Design review of an antibody Fv against a winged helix-turn-helix domain

The binder covers a surface of a winged helix-turn-helix domain-containing protein formed by two helical stretches, nearby loops and a patch of strand. Aromatic side chains lie among charged ones there, offering both flat nonpolar faces and hydrogen-bonding groups. All structures and effects on binding described here are computer predictions, not measurements.

Target sequence: MPLKPLKRNSQCARLLEYLQAGGSVTSFEAYAKFGITQLAARITELEGRGVVIARAGEENNGARYVRYSMGVEA

Starting Fv: VH: QVQLQQPGAELVKPGASVKLSCKASGYNFNRNFMNWVKQRPGQGLEWIGNILPGEGFIHYNEKFKNKATLTVDTSSSTAYMQLSSLTSDDSAVYYCANSNYLGFYWGQGTLVTVSA VL: DIVMTQAAPSVPVTPGESVSISCRSSKSLSLADGLSLLYWFLQRPGQSPQLLIYRASNRASGVPDRFSGSGSGTAFTLRISRVEAEDVGVYYCLQDLHNPYTFGAGTKLELK

The two are predicted to dock like this:
Amino acid sequence: MPLKPLKRNSQCARLLEYLQAGGSVTSFEAYAKFGITQLAARITELEGRGVVIARAGEENNGARYVRYSMGVEA
Amino acid sequence: QVQLQQPGAELVKPGASVKLSCKASGYNFNRNFMNWVKQRPGQGLEWIGNILPGEGFIHYNEKFKNKATLTVDTSSSTAYMQLSSLTSDDSAVYYCANSNYLGFYWGQGTLVTVSA
Amino acid sequence: DIVMTQAAPSVPVTPGESVSISCRSSKSLSLADGLSLLYWFLQRPGQSPQLLIYRASNRASGVPDRFSGSGSGTAFTLRISRVEAEDVGVYYCLQDLHNPYTFGAGTKLELK
């Protein structure tokens, strides 16, 4: 079944609401869960709009991954 | 077409471990979650956890974190679940299921029977 | 954990009737632009579950158009128009938005 490309505004909105609800995501998970192909770019767009996003480095199978989440404000 | 091949049955003794297999074909194994689901006889469905094979990250239902161990062999497109310290409560059908935001597709299940 | 509630454990039907099966979640399953990570499955006797509906309203390939899904937020409905004998079994909803993924307890569709 052919995939319909998700629009960038829709990707950012889905991602923001997921993160606000306590979710976290890596690039592969973002693709599998939401069809988001350029997670880092969507994160940068959200940060440009003032969203505070935490990053955690994760390593598996000799590769490095970044897990994105929204922390609780201090 | 998505195909998930599981052995039909496993008979095991209490206290032992069993490693269940799920051989996948017909889709990109590395880019889809592989889920494991338990169904006791006559009962509903319970999610055990999943693995995203390309990254290797695993998410467990906390209820199963000390019971199940999920692994994959990406070269053979095969997912595994090891169940440890088996008791009669572990007797169930165990399904593997591939998922992404476009679908959720099931294997035929493996019946695990724990009997002395 | 998100609790998924299917209030009716069984629904008796006569072939040709239309029925609705409900599923409610303890938290919203909907994201912006109407994305809802909610599935419906049918498990026929002796079989593995079969995907009917993904993302609340999208019919899976090969599923007859008499099956339709609707709803958003915390309330979802599977509608089966003109029930056929082959539709008997247990219907489950599943959310996979938040870990752990959780199923409803199931609704058994039975012939009267």

Binder residues carry the prefix H: for the heavy chain or L: for the light chain, and target residues have no prefix. Numbering is sequential along each chain and follows no antibody scheme.

In the starting design, which is the first lead, CDR-H2 reaches from Thr26, Phe28 and Glu29 to the strand residues Glu58, Asn60 and Tyr65. CDR-H1 and CDR-H3 meet the helix around Ala32. CDR-L1 and CDR-L3 cover Lys33 and Phe34 at the end of that helix, along with Arg14, Glu17 and Tyr18 on the other.

1. H:Phe57 to Met is paired with L:Leu35 to Asp, and predicted affinity decreases. In the current lead, H:Phe57 of CDR-H2 lies against Thr26, Glu58, Asn60 and Tyr65, while L:Leu35 of CDR-L1 touches Arg14 and Phe34. The variant cannot be placed reliably on the target. Losing a broad ring or putting a charge beside Phe34 could each be costly, but the round does not separate them. Neither mutation is kept.

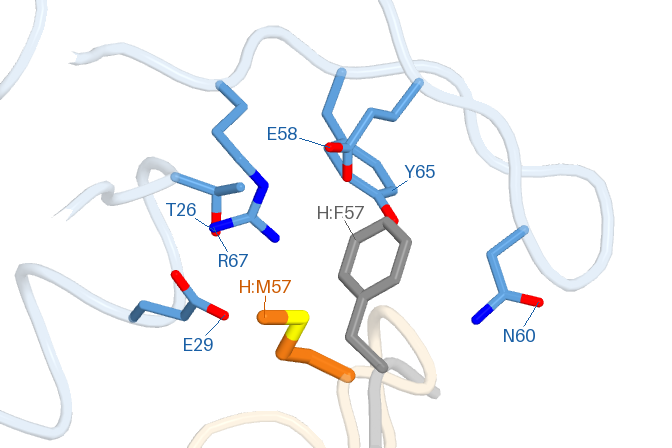
H:Phe57 to Met beside Thr26, Glu58, Asn60 and Tyr65, with the old side chain gray, the new one orange and target residues blue. Throughout, dashed lines are the polar contacts of just the one model drawn; a bond that most other predictions lack is treated as absent in the text.

2. H:Glu55 to Phe, in CDR-H2, lowers predicted affinity. The glutamate hydrogen-bonds to Thr26 and the backbone of Phe28, rests against Phe28 and Tyr65, and has a backbone hydrogen bond to Asn60, although it sits near the like charge of Glu29. Phenylalanine removes that charge but has no hydrogen-bonding side chain. Its pose is uncertain, so it is only an inference that the polar bonds outweigh the repulsion. The glutamate stays.

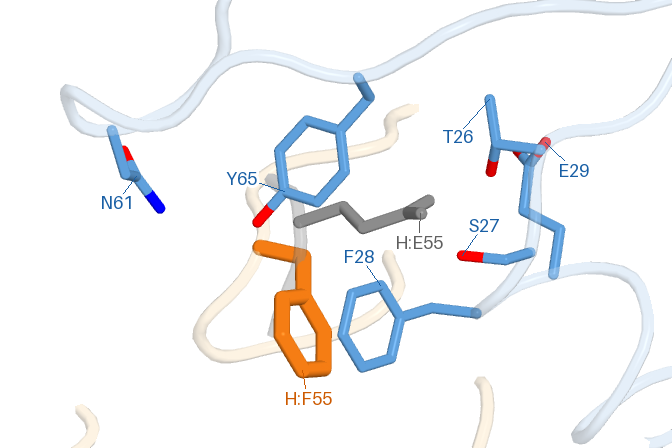
H:Glu55 to Phe, with Thr26, Phe28, Glu29 and Tyr65.

3. With H:His59 to Tyr, predicted affinity is essentially unchanged. The histidine, in CDR-H2, hydrogen-bonds to Glu29, whereas the tyrosine finds no lasting partner. Contacts of H:Tyr101 with Lys33 and H:Leu102 with Leu3 also disappear. These interactions seem to contribute little, and the current lead stands.

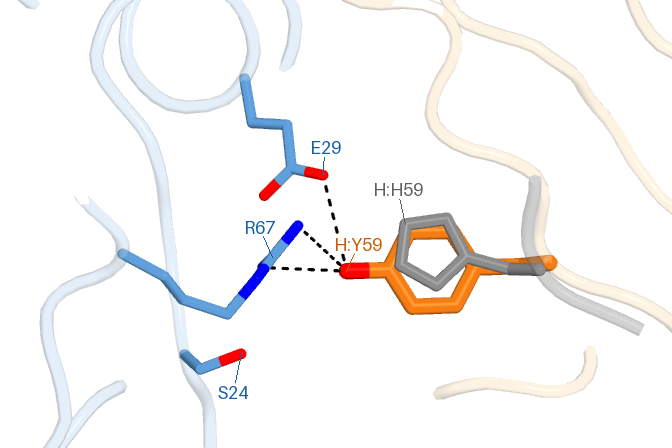
H:His59 to Tyr, with Ser24, Glu29 and Arg67.

4. L:Tyr54 to Phe leaves predicted affinity about level. This framework position has no persistent contact with the target as either residue, which probably makes the hydroxyl dispensable. Elsewhere, H:Tyr101 again loses touch with Lys33. The mutation is not adopted.

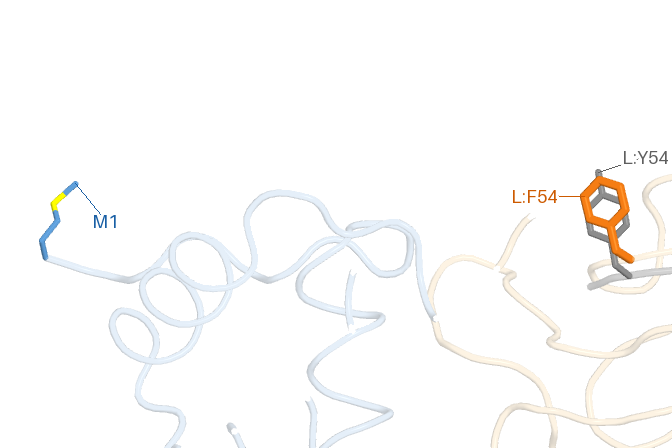
L:Tyr54 to Phe, shown with the target's Met1.

5. When H:Glu55 is changed to Ile, predicted affinity decreases. No dependable model of the complex emerges, but a branched hydrocarbon cannot reproduce the glutamate's bonds to Thr26 and the Phe28 backbone. Together with round 2, this suggests that the site needs a polar group despite its aromatic neighbours. The current lead is retained.

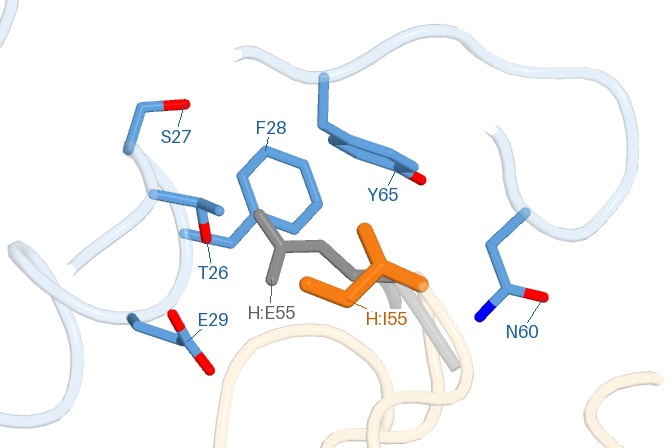
H:Glu55 to Ile among Thr26, Phe28, Glu29, Asn60 and Tyr65.

6. Combining H:Glu55 to Tyr with H:Asn100 to Leu brings a large decrease in predicted affinity. Tyrosine puts a bulky ring where the carboxylate meets Thr26, and leucine replaces a polar CDR-H3 residue that rests on Ala32. The variant's binding geometry is unresolved. Earlier rounds make position 55 a plausible contributor, but the size of the loss cannot be assigned to either mutation. Both are dropped.

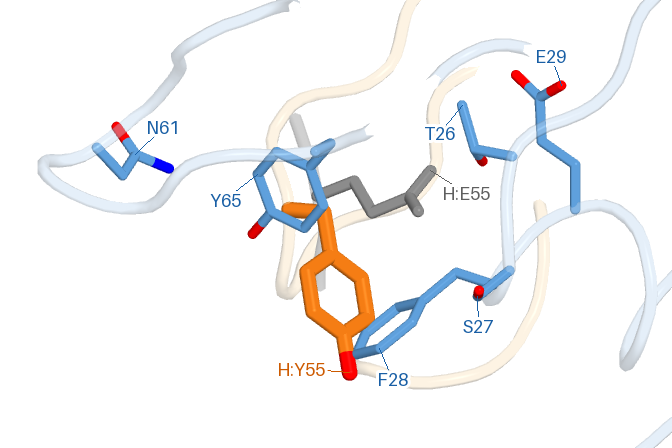
H:Glu55 to Tyr, with the variant laid onto the earlier design's pose near Thr26, Phe28, Glu29 and Tyr65.

7. L:Ser30 to Asn and L:Leu97 to Arg together reduce predicted affinity. L:Ser30 of CDR-L1 only grazes Glu17, whereas L:Leu97 of CDR-L3 sits against Tyr18 and Phe34 and has a backbone hydrogen bond to Lys33. A charged side chain in that aromatic patch is the likelier problem, though neither mutation is tested alone and the new contacts cannot be read with confidence. The starting design remains the current lead.

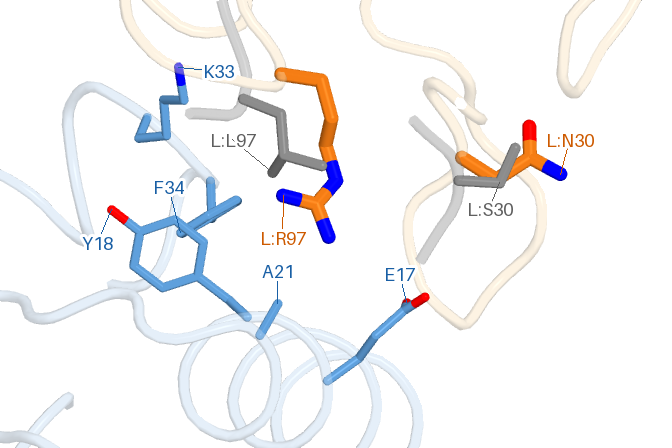
L:Leu97 to Arg and L:Ser30 to Asn, with Glu17, Tyr18, Lys33 and Phe34.

8. H:Glu55 to Asp increases predicted affinity. The shorter acid keeps the Thr26 hydrogen bond, the contacts with Phe28 and Tyr65, and the backbone bond to Asn60. It gives up the bond to the Phe28 backbone and is still close to Glu29. Elsewhere, H:Leu52 gains contact with Ala32 and L:Asp33 with Arg14, while H:Tyr101 parts from Lys33, H:Leu102 from Leu3 and L:Ala32 from Ala13. A shorter link to Thr26 may let the Fv settle better while preserving the carboxylate that Phe, Ile and Tyr lack. This variant becomes the current lead.

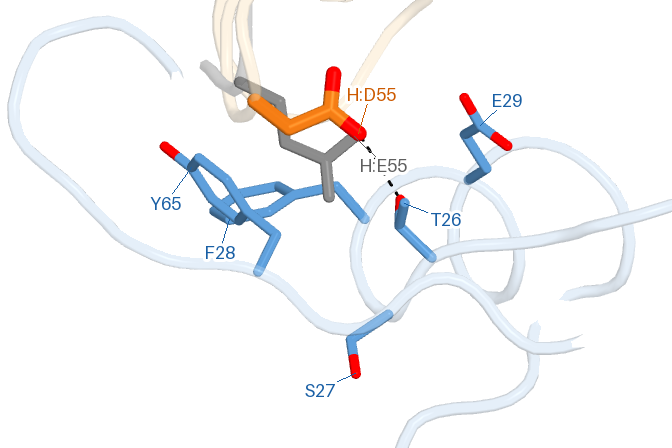
H:Glu55 to Asp, with Thr26, Ser27, Phe28, Glu29 and Tyr65.

9. After H:Leu52 to Ala and H:Tyr101 to Phe, predicted affinity falls. The CDR-H2 leucine spans Phe28, Glu29 and Ala32, but alanine reaches only Phe28. In CDR-H3, phenylalanine keeps the main-chain hydrogen bond with Ala32 and the contacts with Phe34 and Gly35, and adds Lys33. H:Phe33 trades Lys33 for Phe28, and L:Leu97 gains Tyr18 but loses its backbone bond to Lys33. Reduced bulk at position 52 is a reasonable explanation, although it is not isolated. The pair is set aside.

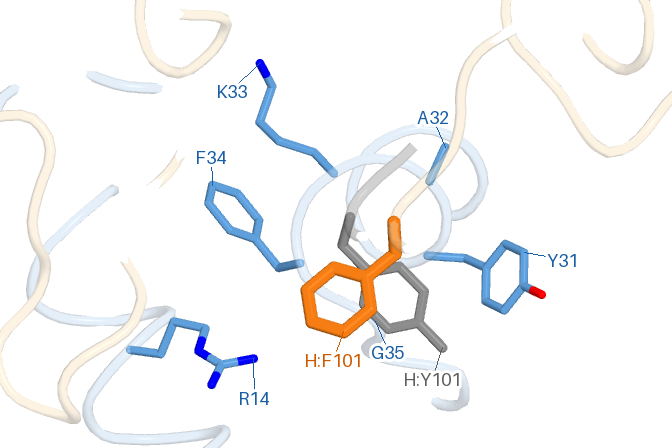
H:Tyr101 to Phe beside Ala32, Lys33, Phe34 and Gly35.

10. H:Leu52 to Met raises predicted affinity. In this model methionine touches only Phe28, where leucine also meets Glu29 and Ala32. L:Ala32 regains Ala13, and L:Asp33 loses its packing against Arg14. The contacts do not explain the gain, since alanine at position 52 has the same partner. A long, flexible side chain may simply fit the Phe28 ring better. The methionine joins H:Asp55 in the current lead.

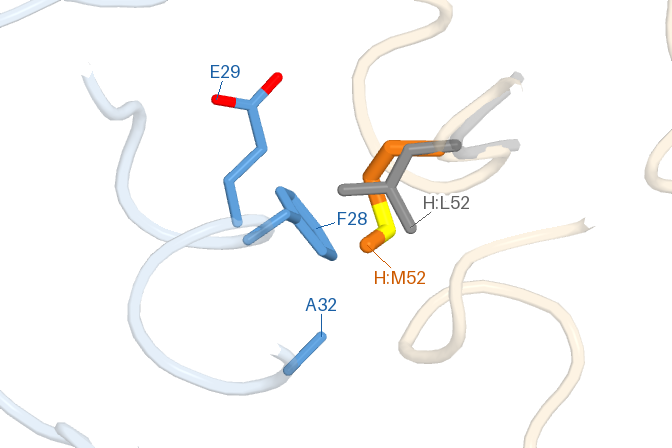
H:Leu52 to Met, with Phe28, Glu29 and Ala32.

11. L:Asp33 to Arg comes with L:Leu35 to Phe, both in CDR-L1, and predicted affinity increases. The aspartate has a hydrogen bond to Ser10 and a salt bridge with Arg14, while the arginine merely brushes Asn9 and Arg14. At position 35, leucine by now touches only Arg14, and phenylalanine covers both Arg14 and Phe34. L:Ala32 also gains a backbone hydrogen bond to Arg14. A ring suits both a guanidinium group and another ring, which may outweigh the lost salt bridge, but neither mutation can be credited alone. Both are carried forward.

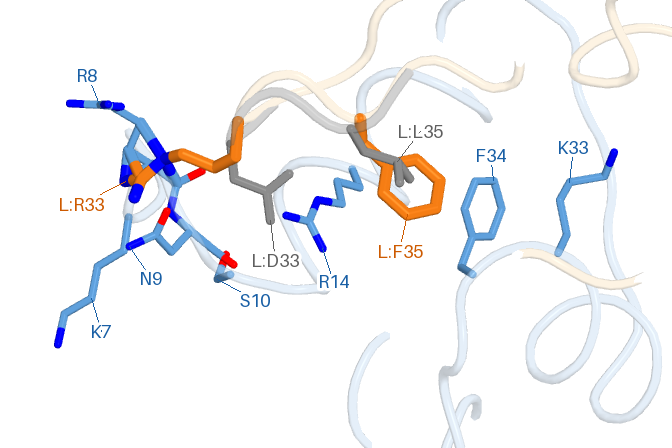
L:Asp33 to Arg and L:Leu35 to Phe, with Asn9, Ser10, Arg14 and Phe34.

12. With H:Phe57 to Leu and L:Leu31 to Trp, predicted affinity decreases sharply. Position 57 loses Thr26, Glu58 and Tyr65 and meets Glu29 instead. In CDR-L1, tryptophan retains the leucine's contacts with Arg14 and Phe34 but not with Glu17 and Tyr18. The backbone bonds of H:Asp55 to Asn60 and L:Ala32 to Arg14 vanish, as does the contact of L:Leu97 with Tyr18. A smaller residue on one side and a much larger one on the other appear to unsettle both ends of the interface. Neither is kept.

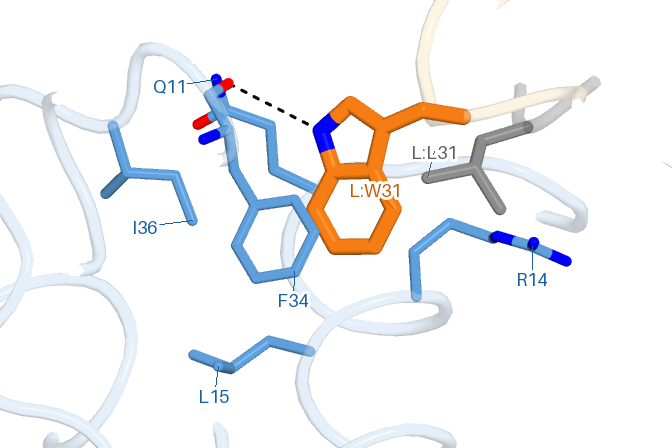
L:Leu31 to Trp, with the old binder laid onto the new pose near Arg14, Leu15 and Phe34.

13. H:Arg31 to Lys makes no appreciable difference to predicted affinity. Either residue at this CDR-H1 position lies against Phe28 and Tyr31, so a long, positively charged side chain seems to serve with or without the guanidinium group. The current lead keeps arginine.

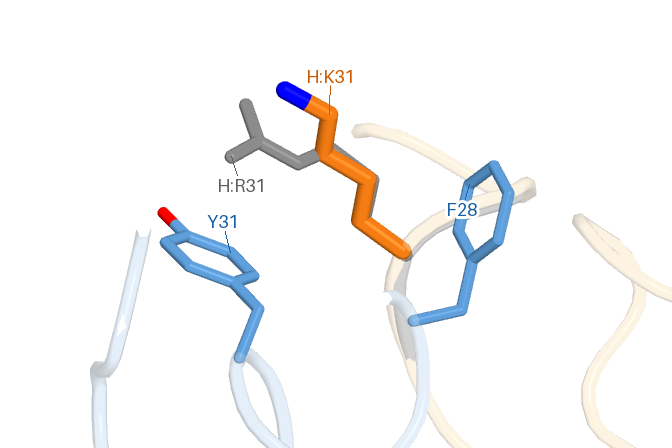
H:Arg31 to Lys beside Phe28 and Tyr31.

14. H:Phe33 to Ser plus H:Tyr101 to Val gives a decrease in predicted affinity. The CDR-H1 ring covers Glu29 and Ala32, whereas serine scarcely reaches Ala32. Valine preserves the main-chain bond with Ala32 and the contacts with Lys33 and Phe34, but loses Gly35. A new hydrogen bond from the light chain's L:Tyr101 to Lys33 does not make up the difference. Thinner coverage of the helix is the probable cause, with each mutation's share unknown. Both rings stay.

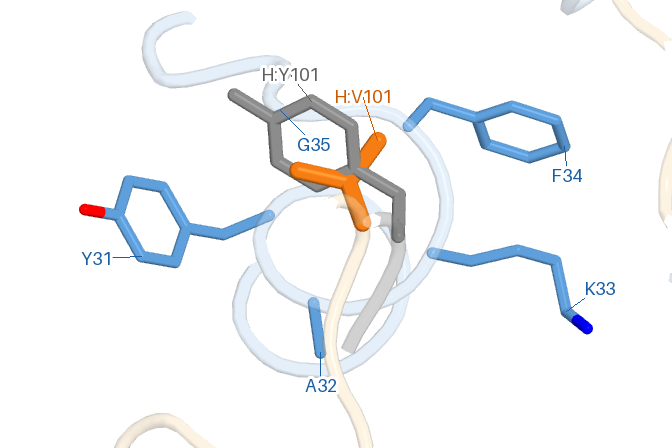
H:Tyr101 to Val, with Ala32, Lys33, Phe34 and Gly35.

15. Changing H:Gly54 to Ser decreases predicted affinity. Glycine's backbone hydrogen bond to Tyr65 gives way to a serine contact with Phe28, and H:Arg31 loses its own contact with that ring. Even a small side chain may crowd this spot or alter the CDR-H2 turn. The glycine is retained.

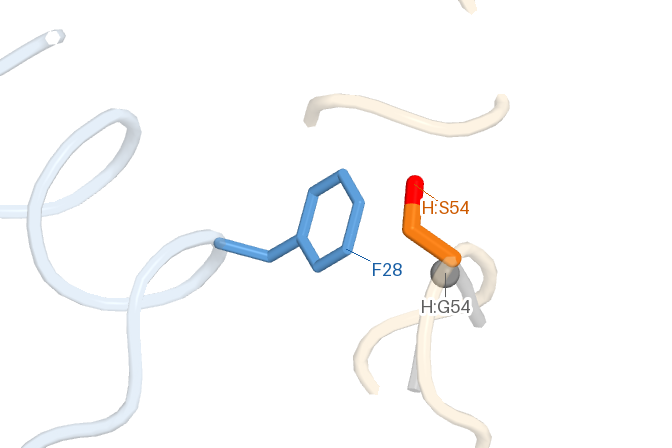
H:Gly54 to Ser next to Phe28.

The best design is the lead from round 11, carrying H:Leu52 to Met, H:Glu55 to Asp, L:Asp33 to Arg and L:Leu35 to Phe. Its predicted affinity is far higher than that of the starting Fv, and its interface is modelled with confidence.

Final Fv: VH: QVQLQQPGAELVKPGASVKLSCKASGYNFNRNFMNWVKQRPGQGLEWIGNIMPGDGFIHYNEKFKNKATLTVDTSSSTAYMQLSSLTSDDSAVYYCANSNYLGFYWGQGTLVTVSA VL: DIVMTQAAPSVPVTPGESVSISCRSSKSLSLARGFSLLYWFLQRPGQSPQLLIYRASNRASGVPDRFSGSGSGTAFTLRISRVEAEDVGVYYCLQDLHNPYTFGAGTKLELK

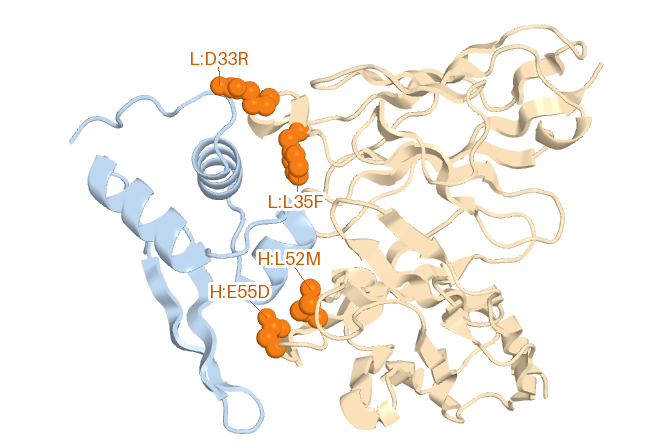
The whole final complex, with the target pale blue, the binder pale orange and the side chains that differ from the start as orange spheres.

Around Thr26, Phe28 and Tyr65, the predictions favor a short acid as in H:Asp55, a flexible nonpolar side chain as in H:Met52, and no side chain at H:Gly54. Each of these preferences rests on a single mutation. Paired mutations give more tentative support to rings at H:Phe57 against the strand patch and H:Phe33 over Glu29 and Ala32. H:Tyr101 holds Ala32 through its main chain, a bond that survives both substitutions tried.

On the light chain, where the evidence is also paired, the predictions favor nonpolar cover for Arg14, Tyr18 and Phe34: medium-sized L:Leu31 and L:Leu97, and aromatic L:Phe35 accompanied by L:Arg33. H:Arg31, H:His59 and L:Tyr54 each tolerate the one replacement tested. The predictions argue against hydrophobic residues in place of H:Asp55 and, less certainly, against shrinking the heavy chain's nonpolar side chains, putting tryptophan at L:Leu31, or bringing charges into the patch around Phe34.